# Nanobody design against a Variovorax protein

The target is a polyhydroxyalkanoic acid system family protein from Variovorax.

Target sequence: MSEIHIERNHTLGIERAREVARGWLTKVESEYGMDCKYSEGWVSDTAKFSRPGADGTLRVTEDNFSLRMTLGFLMESYTRQIEEQITRNLDELLGDADKSG

Starting nanobody, numbered sequentially along its chain: QVQLQESGGGLVQAGGSLRLSCAASGRTSGLAVMGWFRQAPGKEREFVTAIHLRDGDTNYADSVKGRFTISRDNAKNTAYLQMNSLKPEDTAVYYCAGLSVIFAGGIWWDFYWGQGTQVTVSS

Predicted structure:
């Protein structure tokens, strides 16, 4: 099993962070075919995404995104490529949100 | 789109050997990795071994290192698992697994599973 852990600080506040996170989940669904669920909470929001061979969680707060993703054994050699793609997608959405803000 | 067909399971005495085969058919052009998982009664399915079809790189679970060998014949789209020095704890249903990877507008992957073949090691 391989793990991916990506963390990003931000200054968006929780409402804007939710918008960014939901947009990111839409890309994850369309580009990787994952099933996604978003849950709002008192302290933090949690987005769960999965498909056979990959499971992950994005935790969303007013100032932080924390992504953890686990890849199955057959996918271990693709960990770097998947990490790079997911990181780029998140950074693009964060970059766009910062510019508009 | 990829079909996996296993063969070679059976009953064997402890210390004995078996060879499993898994033939892939269908749309195999994207098939990148083949491997084996196993599931003993009352336990979760666990990884055994995998081989990357292009370069032959292999990975083994610690519990089988030195006893099991995975190989492939790309001309036949077939992976083989040679199991030596078998122990009663190797008793399980062995599942062939395949991973297809396609790079087109993103990274797409699909997993394929065989039907499973029973391996029983008597003491």
């Amino acid at each position: 099993m391989s793990e991916i852990h990506i963390e990003r600080n931000h200054t968006l506040g929780i409402e804007r962070a939710r918008e960014v996170a939901r947009g990111w989940l839409t890309k994850v669904e369309s580009e990787y075919g994952m099933d996604c669920k978003y849950s709002e909470g008192w302290v933090s929001d949690t987005a769960k995404f999965s498909r056979p061979g990959a499971d992950g969680t994005l935790r969303v707060t007013e100032d932080n995104f924390s992504l953890r993703m686990t890849l199955g054994f057959l996918m271990e050699s693709y960990t770097r490529q998947i990490e790079e793609q997911i990181t780029r997608n998140l950074d693009e959405l964060l970059g766009d949100a910062d510019k508009s803000g | 789109q990829v079909q996996l067909q296993e063969s070679g399971g059976g009953l064997v005495q402890a210390g004995g050997s078996l060879r499993l085969s898994c033939a892939a058919s269908g749309r195999t052009s994207g098939l990148a990795v083949m491997g084996w998982f196993r599931q003993a009664p009352g336990k979760e399915r666990e990884f055994v071994t995998a081989i990357h079809l292009r370069d032959g790189d292999t990975n083994y679970a610690d519990s089988v290192k030195g006893r099991f060998t995975i190989s492939r014949d790309n001309a036949k789209n077939t992976a083989y698992l040679q199991m030596n020095s078998l122990k009663p704890e190797d008793t399980a249903v062995y599942y062939c697994a395949g991973l297809s990877v396609i790079f087109a507008g993103g990274i797409w992957w699909d997993f394929y599973w065989g039907q499973g073949t029973q391996v029983t090691v008597s003491s």

All structures and outcomes here are computational predictions, judged at the binding interface, and none is measured.

## CDR3 and the target patch around L74

Q: Trial 1 makes the change A97T in the starting nanobody's CDR3. How does it fare?

A: It ranks lower. Binder A97 only grazes target L74, and with threonine the complex cannot be modelled reliably. A larger, branched side chain may fit poorly here. The starting design remains the current lead.

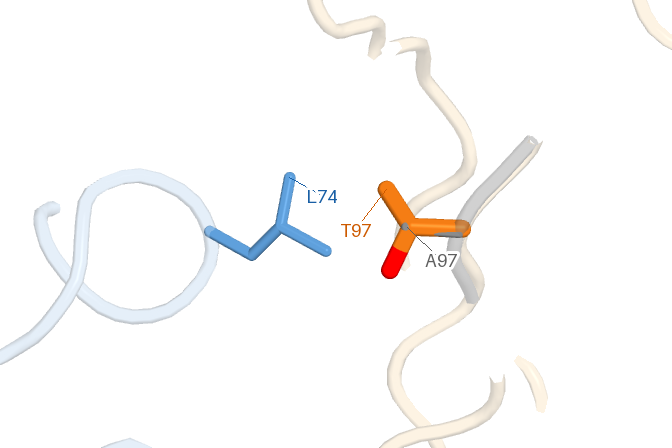
A97T overlaid on the earlier pose near target L74, with the old side chain gray, the new one orange and target residues blue. The close-ups each come from a single predicted structure, whose polar contacts are dashed; the text goes by what most predictions agree on, which may be fewer bonds.

Q: What happens in trial 2, with V101Q/I107V/F111H in CDR3?

A: The result is a predicted loss, with no dependable pose. In the current lead, binder V101 rests on target Y78, I107 on target Y32, Q81 and I82, and F111 on target P52, G53, L74 and M75. Each change makes a hydrophobic side chain smaller or more polar, which could weaken packing, but their effects cannot be separated.

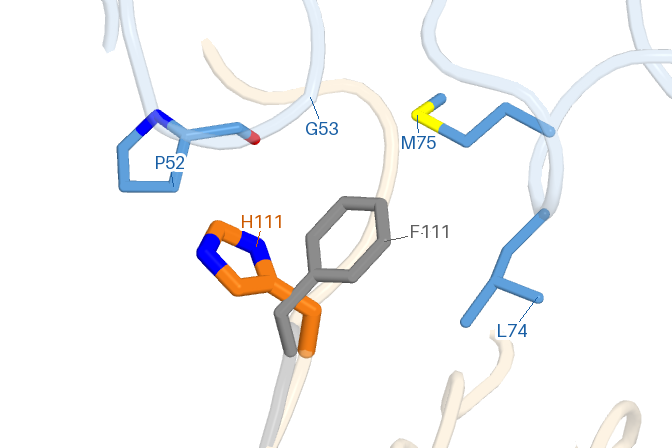
F111H overlaid on the earlier pose, with target P52, G53, L74 and M75.

Q: Trial 3 tests F111V alone. What is the effect?

A: The modelled interface improves greatly, and this becomes the current lead. Valine keeps only target P52 among the phenylalanine's partners. Nearby, binder I107 gains packing on target Y78 and a backbone hydrogen bond to Q85, while binder W108 exchanges target S30 for R51. A compact hydrophobic residue may let the loop settle better than a ring does.

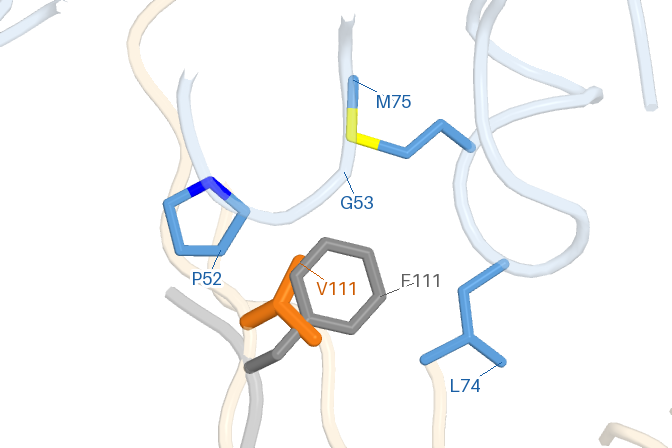
F111V with target P52, G53, L74 and M75.

## The loops facing target M75, Y78 and Q85

Q: How does H52L/L99F/G106L compare with the current lead in trial 4?

A: It ranks far lower, and its placement is uncertain. Before the changes, binder L99 packs against target L74, M75 and Y78, while H52 in CDR2 and G106 in CDR3 just brush target S77 and Q85, respectively. Phenylalanine might crowd the leucine's site, or losing glycine might strain the loop; neither is tested alone.

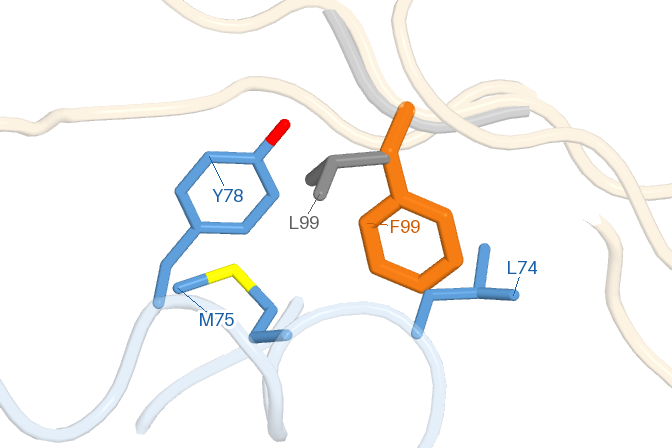
L99F overlaid on the earlier pose, with target L74, M75 and Y78.

Q: Trial 5 combines G98Y/G106Q/W109F. What follows?

A: Predicted binding is sharply reduced, and no reliable pose emerges. Binder W109 had packed against target M34, R51, A54, M75 and I82, with hydrogen bonds to R51 and the P52 backbone. Phenylalanine is smaller and lacks tryptophan's ring NH donor. However, two binder glycines, lightly touching target L74 and Q85, are also replaced, so the cause stays open.

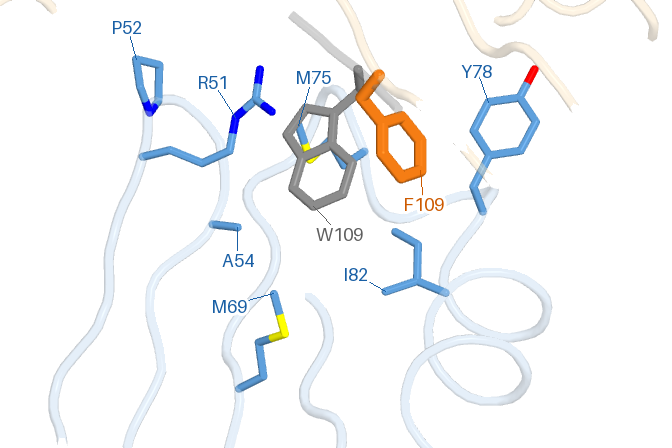
W109F with surrounding target residues, including R51, P52, A54 and M75.

Q: Where does V33I/L99I/G106L rank in trial 6?

A: Far below the current lead, without a trustworthy pose. Binder V33 in CDR1 lies at the fringe of target L74 and Y78, which L99 contacts directly. All three variants replacing binder G106 fare badly, hinting that the loop needs its flexibility, though each carries other changes.

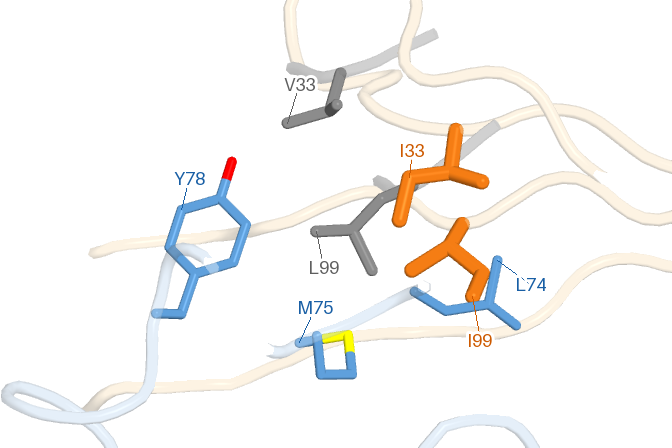
L99I and V33I with target L74, M75 and Y78.

## CDR3 between target Y32 and Y78

Q: What does V101I/W108R do in trial 7?

A: It brings a large predicted gain and becomes the current lead. Binder I101 keeps valine's contact with target Y78. Where W108 lay against target E31, Y32 and R51, R108 packs on Y32 and G33 and hydrogen-bonds to the S30 backbone. Arginine's long, donor-tipped chain plausibly suits this helix end.

Binder I107 now forms a backbone-to-backbone hydrogen bond with target E31 and packs on Y32, giving up its Y78 contact and Q85 bond. Binder H52 picks up target Y78, and W109 loses target I82. The credit belongs to the two changes together.

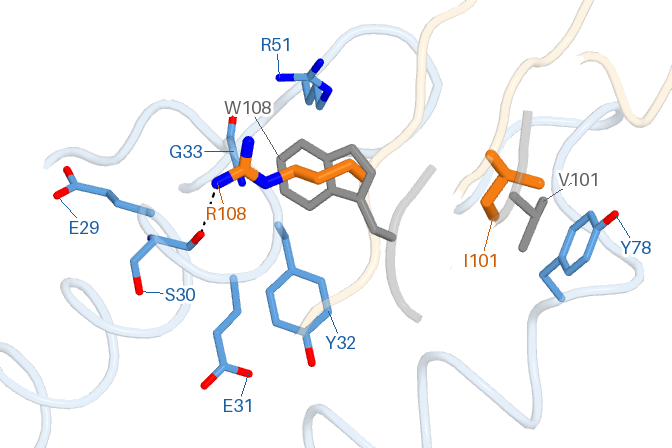
W108R and V101I with target E29 through G33, R51 and Y78.

Q: Trial 8 tries L99I by itself. What is the outcome?

A: The modelled interface deteriorates markedly. Isoleucine still meets target L74 and M75 but misses Y78. Binder H52 also loses target Y78, and I107 moves onto it, abandoning Y32 and the E31 bond. A few added contacts do not compensate. The two side chains are isomers, so leucine's shape seems to matter.

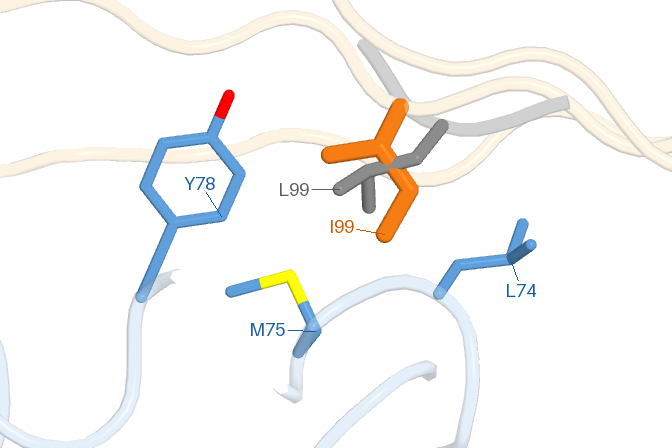
L99I with target L74, M75 and Y78.

Q: How does A97L fare in trial 9?

A: It ranks much lower. Leucine reaches target P52 and L74, but the nanobody shifts. Target F73 leaves binder framework residue F47 for binder A50, H52 and N59, and H52 loses its hold on target S77 and Y78. Together with A97T, this suggests there is little room beyond alanine.

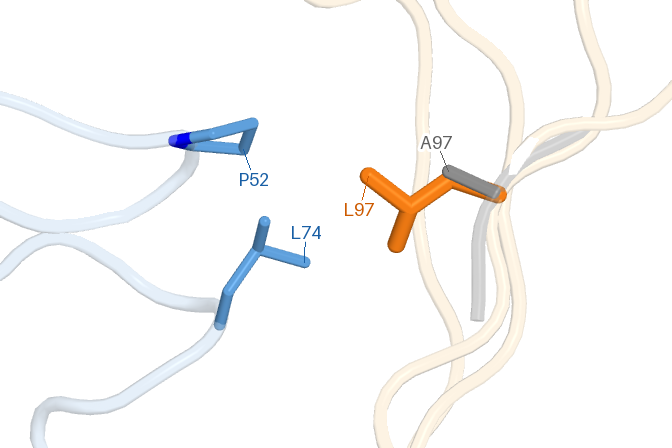
A97L with target P52 and L74, the old binder overlaid on the new pose.

## Polar contacts at target S77, S30 and R51

Q: Trial 10 introduces H52Q in CDR2. What is predicted?

A: Predicted binding is essentially unchanged, and the current lead stays. Histidine hydrogen-bonds to target S77 and packs on Y78, whereas glutamine hydrogen-bonds to both. Either polar side chain appears able to serve these hydroxyl-bearing residues.

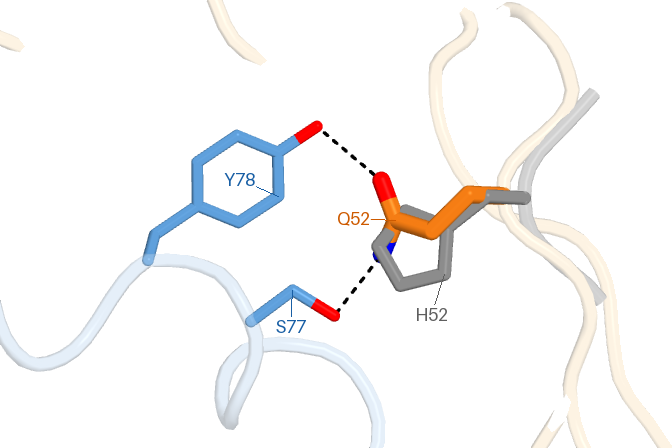
H52Q with target S77 and Y78.

Q: What comes of R108S in trial 11?

A: A large predicted loss. Serine makes no lasting contact with the target, forfeiting arginine's bond to S30 and packing on Y32 and G33. The neighbouring bond from binder I107 to target E31 disappears too. Serine is probably too short to secure this stretch of loop.

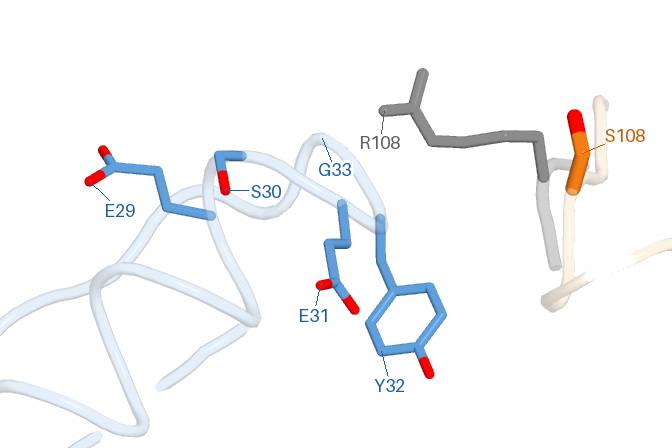
R108S with target E29, S30, E31, Y32 and G33.

Q: In trial 12, how does H52Q/G98E perform?

A: It falls well below the current lead. Binder Q52 still bonds to target S77, E98 merely skims target L74 as glycine did, and binder L31 and V33 gain contact with target Y78. These contacts do not explain the drop. Since H52Q alone is neutral, G98E is the likely cause, perhaps by placing a charge near a hydrophobic patch or distorting the loop's base.

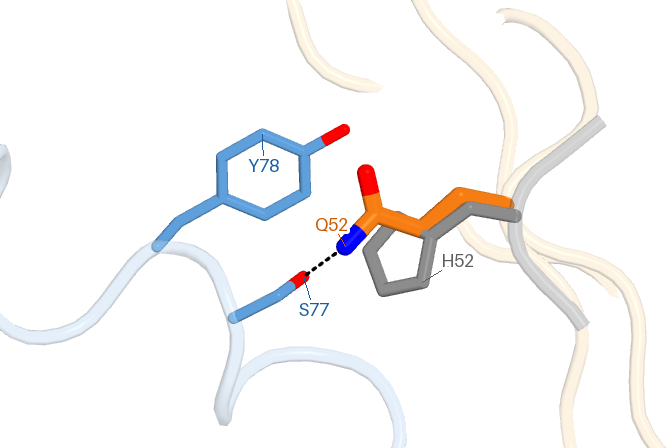
H52Q with target S77 and Y78.

Q: Trial 13 makes the change D110W in CDR3. Where does it rank?

A: About level with the current lead, which is kept. Aspartate's salt bridge to target R51 is lost, and tryptophan hardly touches that residue, while binder V111 gains packing on target P52. The charge pair appears dispensable.

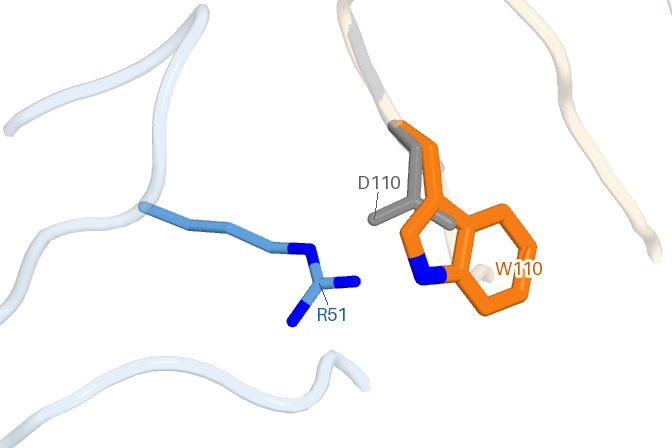
D110W with target R51.

## Packing by CDR2 and CDR3

Q: What is the effect of I107L in trial 14?

A: Predicted binding is greatly reduced. Leucine keeps target Y32 and I82 but loses Q85 and the backbone bond to E31. Binder R108 loses its bond to target S30 and sits near the like-charged R51, and binder H52 loses target Y78. Isoleucine's particular shape may hold the loop in register.

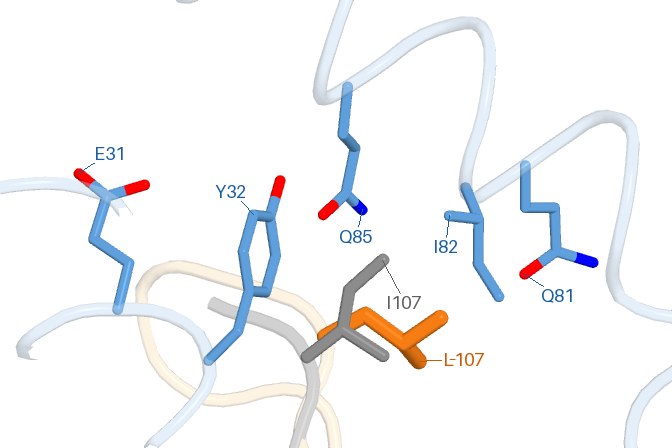
I107L with target E31, Y32, Q81, I82 and Q85.

Q: Trial 15 combines A50V/H52Q/D110W. How does it compare?

A: The modelled interface improves, giving a new current lead. Binder V50 packs on target L74, which alanine scarcely reached, and binder V33 and A97 close in on it too. Binder Q52 keeps the bond to target S77 without histidine's Y78 packing, and W110 again gives up the salt bridge. H52Q and D110W are each neutral alone, so tighter packing from A50V is a plausible explanation, although that change is not isolated.

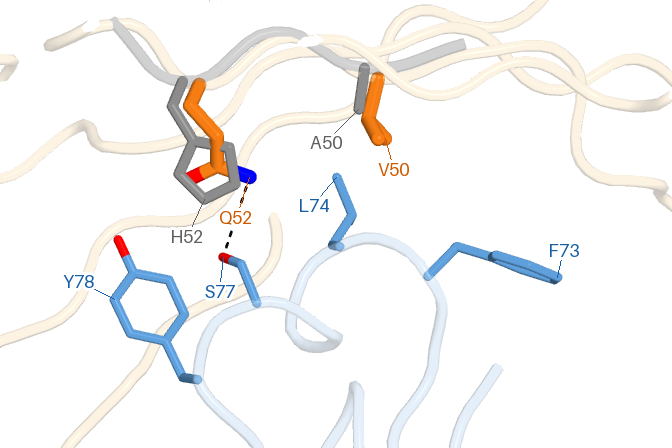
H52Q and A50V with target F73, L74, S77 and Y78.

Q: What happens with A32I/W109S in trial 16?

A: The design ranks far lower and has no convincing pose. Binder A32 in CDR1 is marginal to target Y78, whereas W109 packs on target Y32, M34, R51, A54 and M75 and makes two hydrogen bonds. Serine could hardly fill that space, making it the likelier cause, though A32I may contribute.

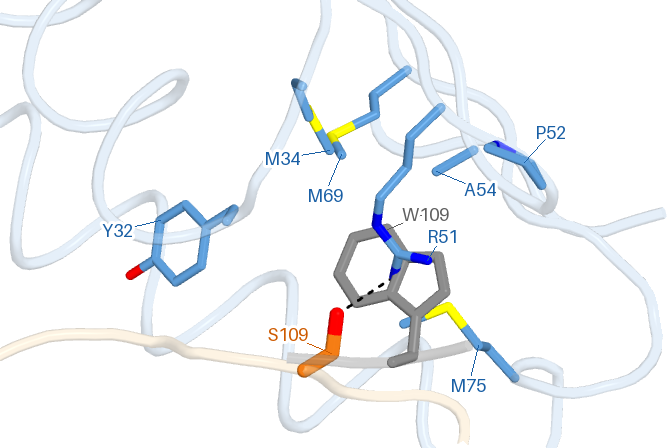
W109S with surrounding target residues, including Y32, M34, R51, P52 and M75.

## What this target wants from a binder

The best design comes from trial 15 and carries A50V/H52Q/V101I/W108R/D110W/F111V. It ranks far above the start, with a confidently predicted interface.

Final sequence: QVQLQESGGGLVQAGGSLRLSCAASGRTSGLAVMGWFRQAPGKEREFVTVIQLRDGDTNYADSVKGRFTISRDNAKNTAYLQMNSLKPEDTAVYYCAGLSIIFAGGIRWWVYWGQGTQVTVSS

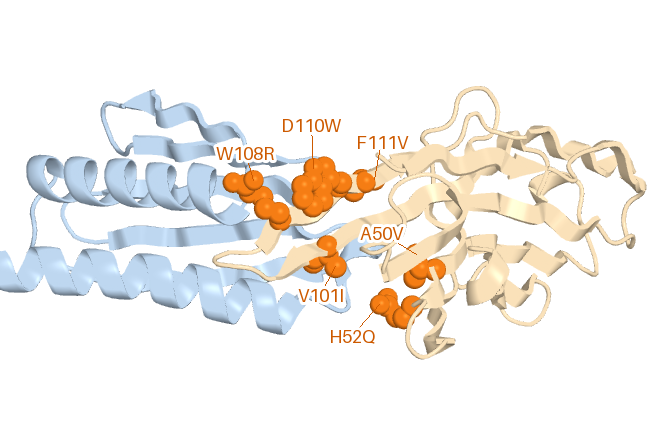
The final complex, with the target pale blue, the binder pale orange and side chains that differ from the start as orange spheres.

The predictions favor a close hydrophobic fit around target L74, supplied by binder V33, F37, V50, A97, L99 and V111, with binder F47 against target F73. Binder L99, I101 and F103 cover target Y78.

Near target S30 to G33, they favor isoleucine at binder position 107 and arginine at 108, which combine packing with hydrogen bonds to the target backbone. Binder W109 spans target Y32, M34, R51, A54 and M75 and seems worth keeping, although it is never changed alone. Binder position 52 accepts histidine or glutamine as a partner for target S77, N59 bonds to target E76, and position 110 need not be acidic.

In the binder, the predictions argue against enlarging A97, keeping a ring at 111, shortening R108 to serine, or interchanging leucine and isoleucine at 99 and 107. More tentatively, they favor leaving G98 and G106 as glycines.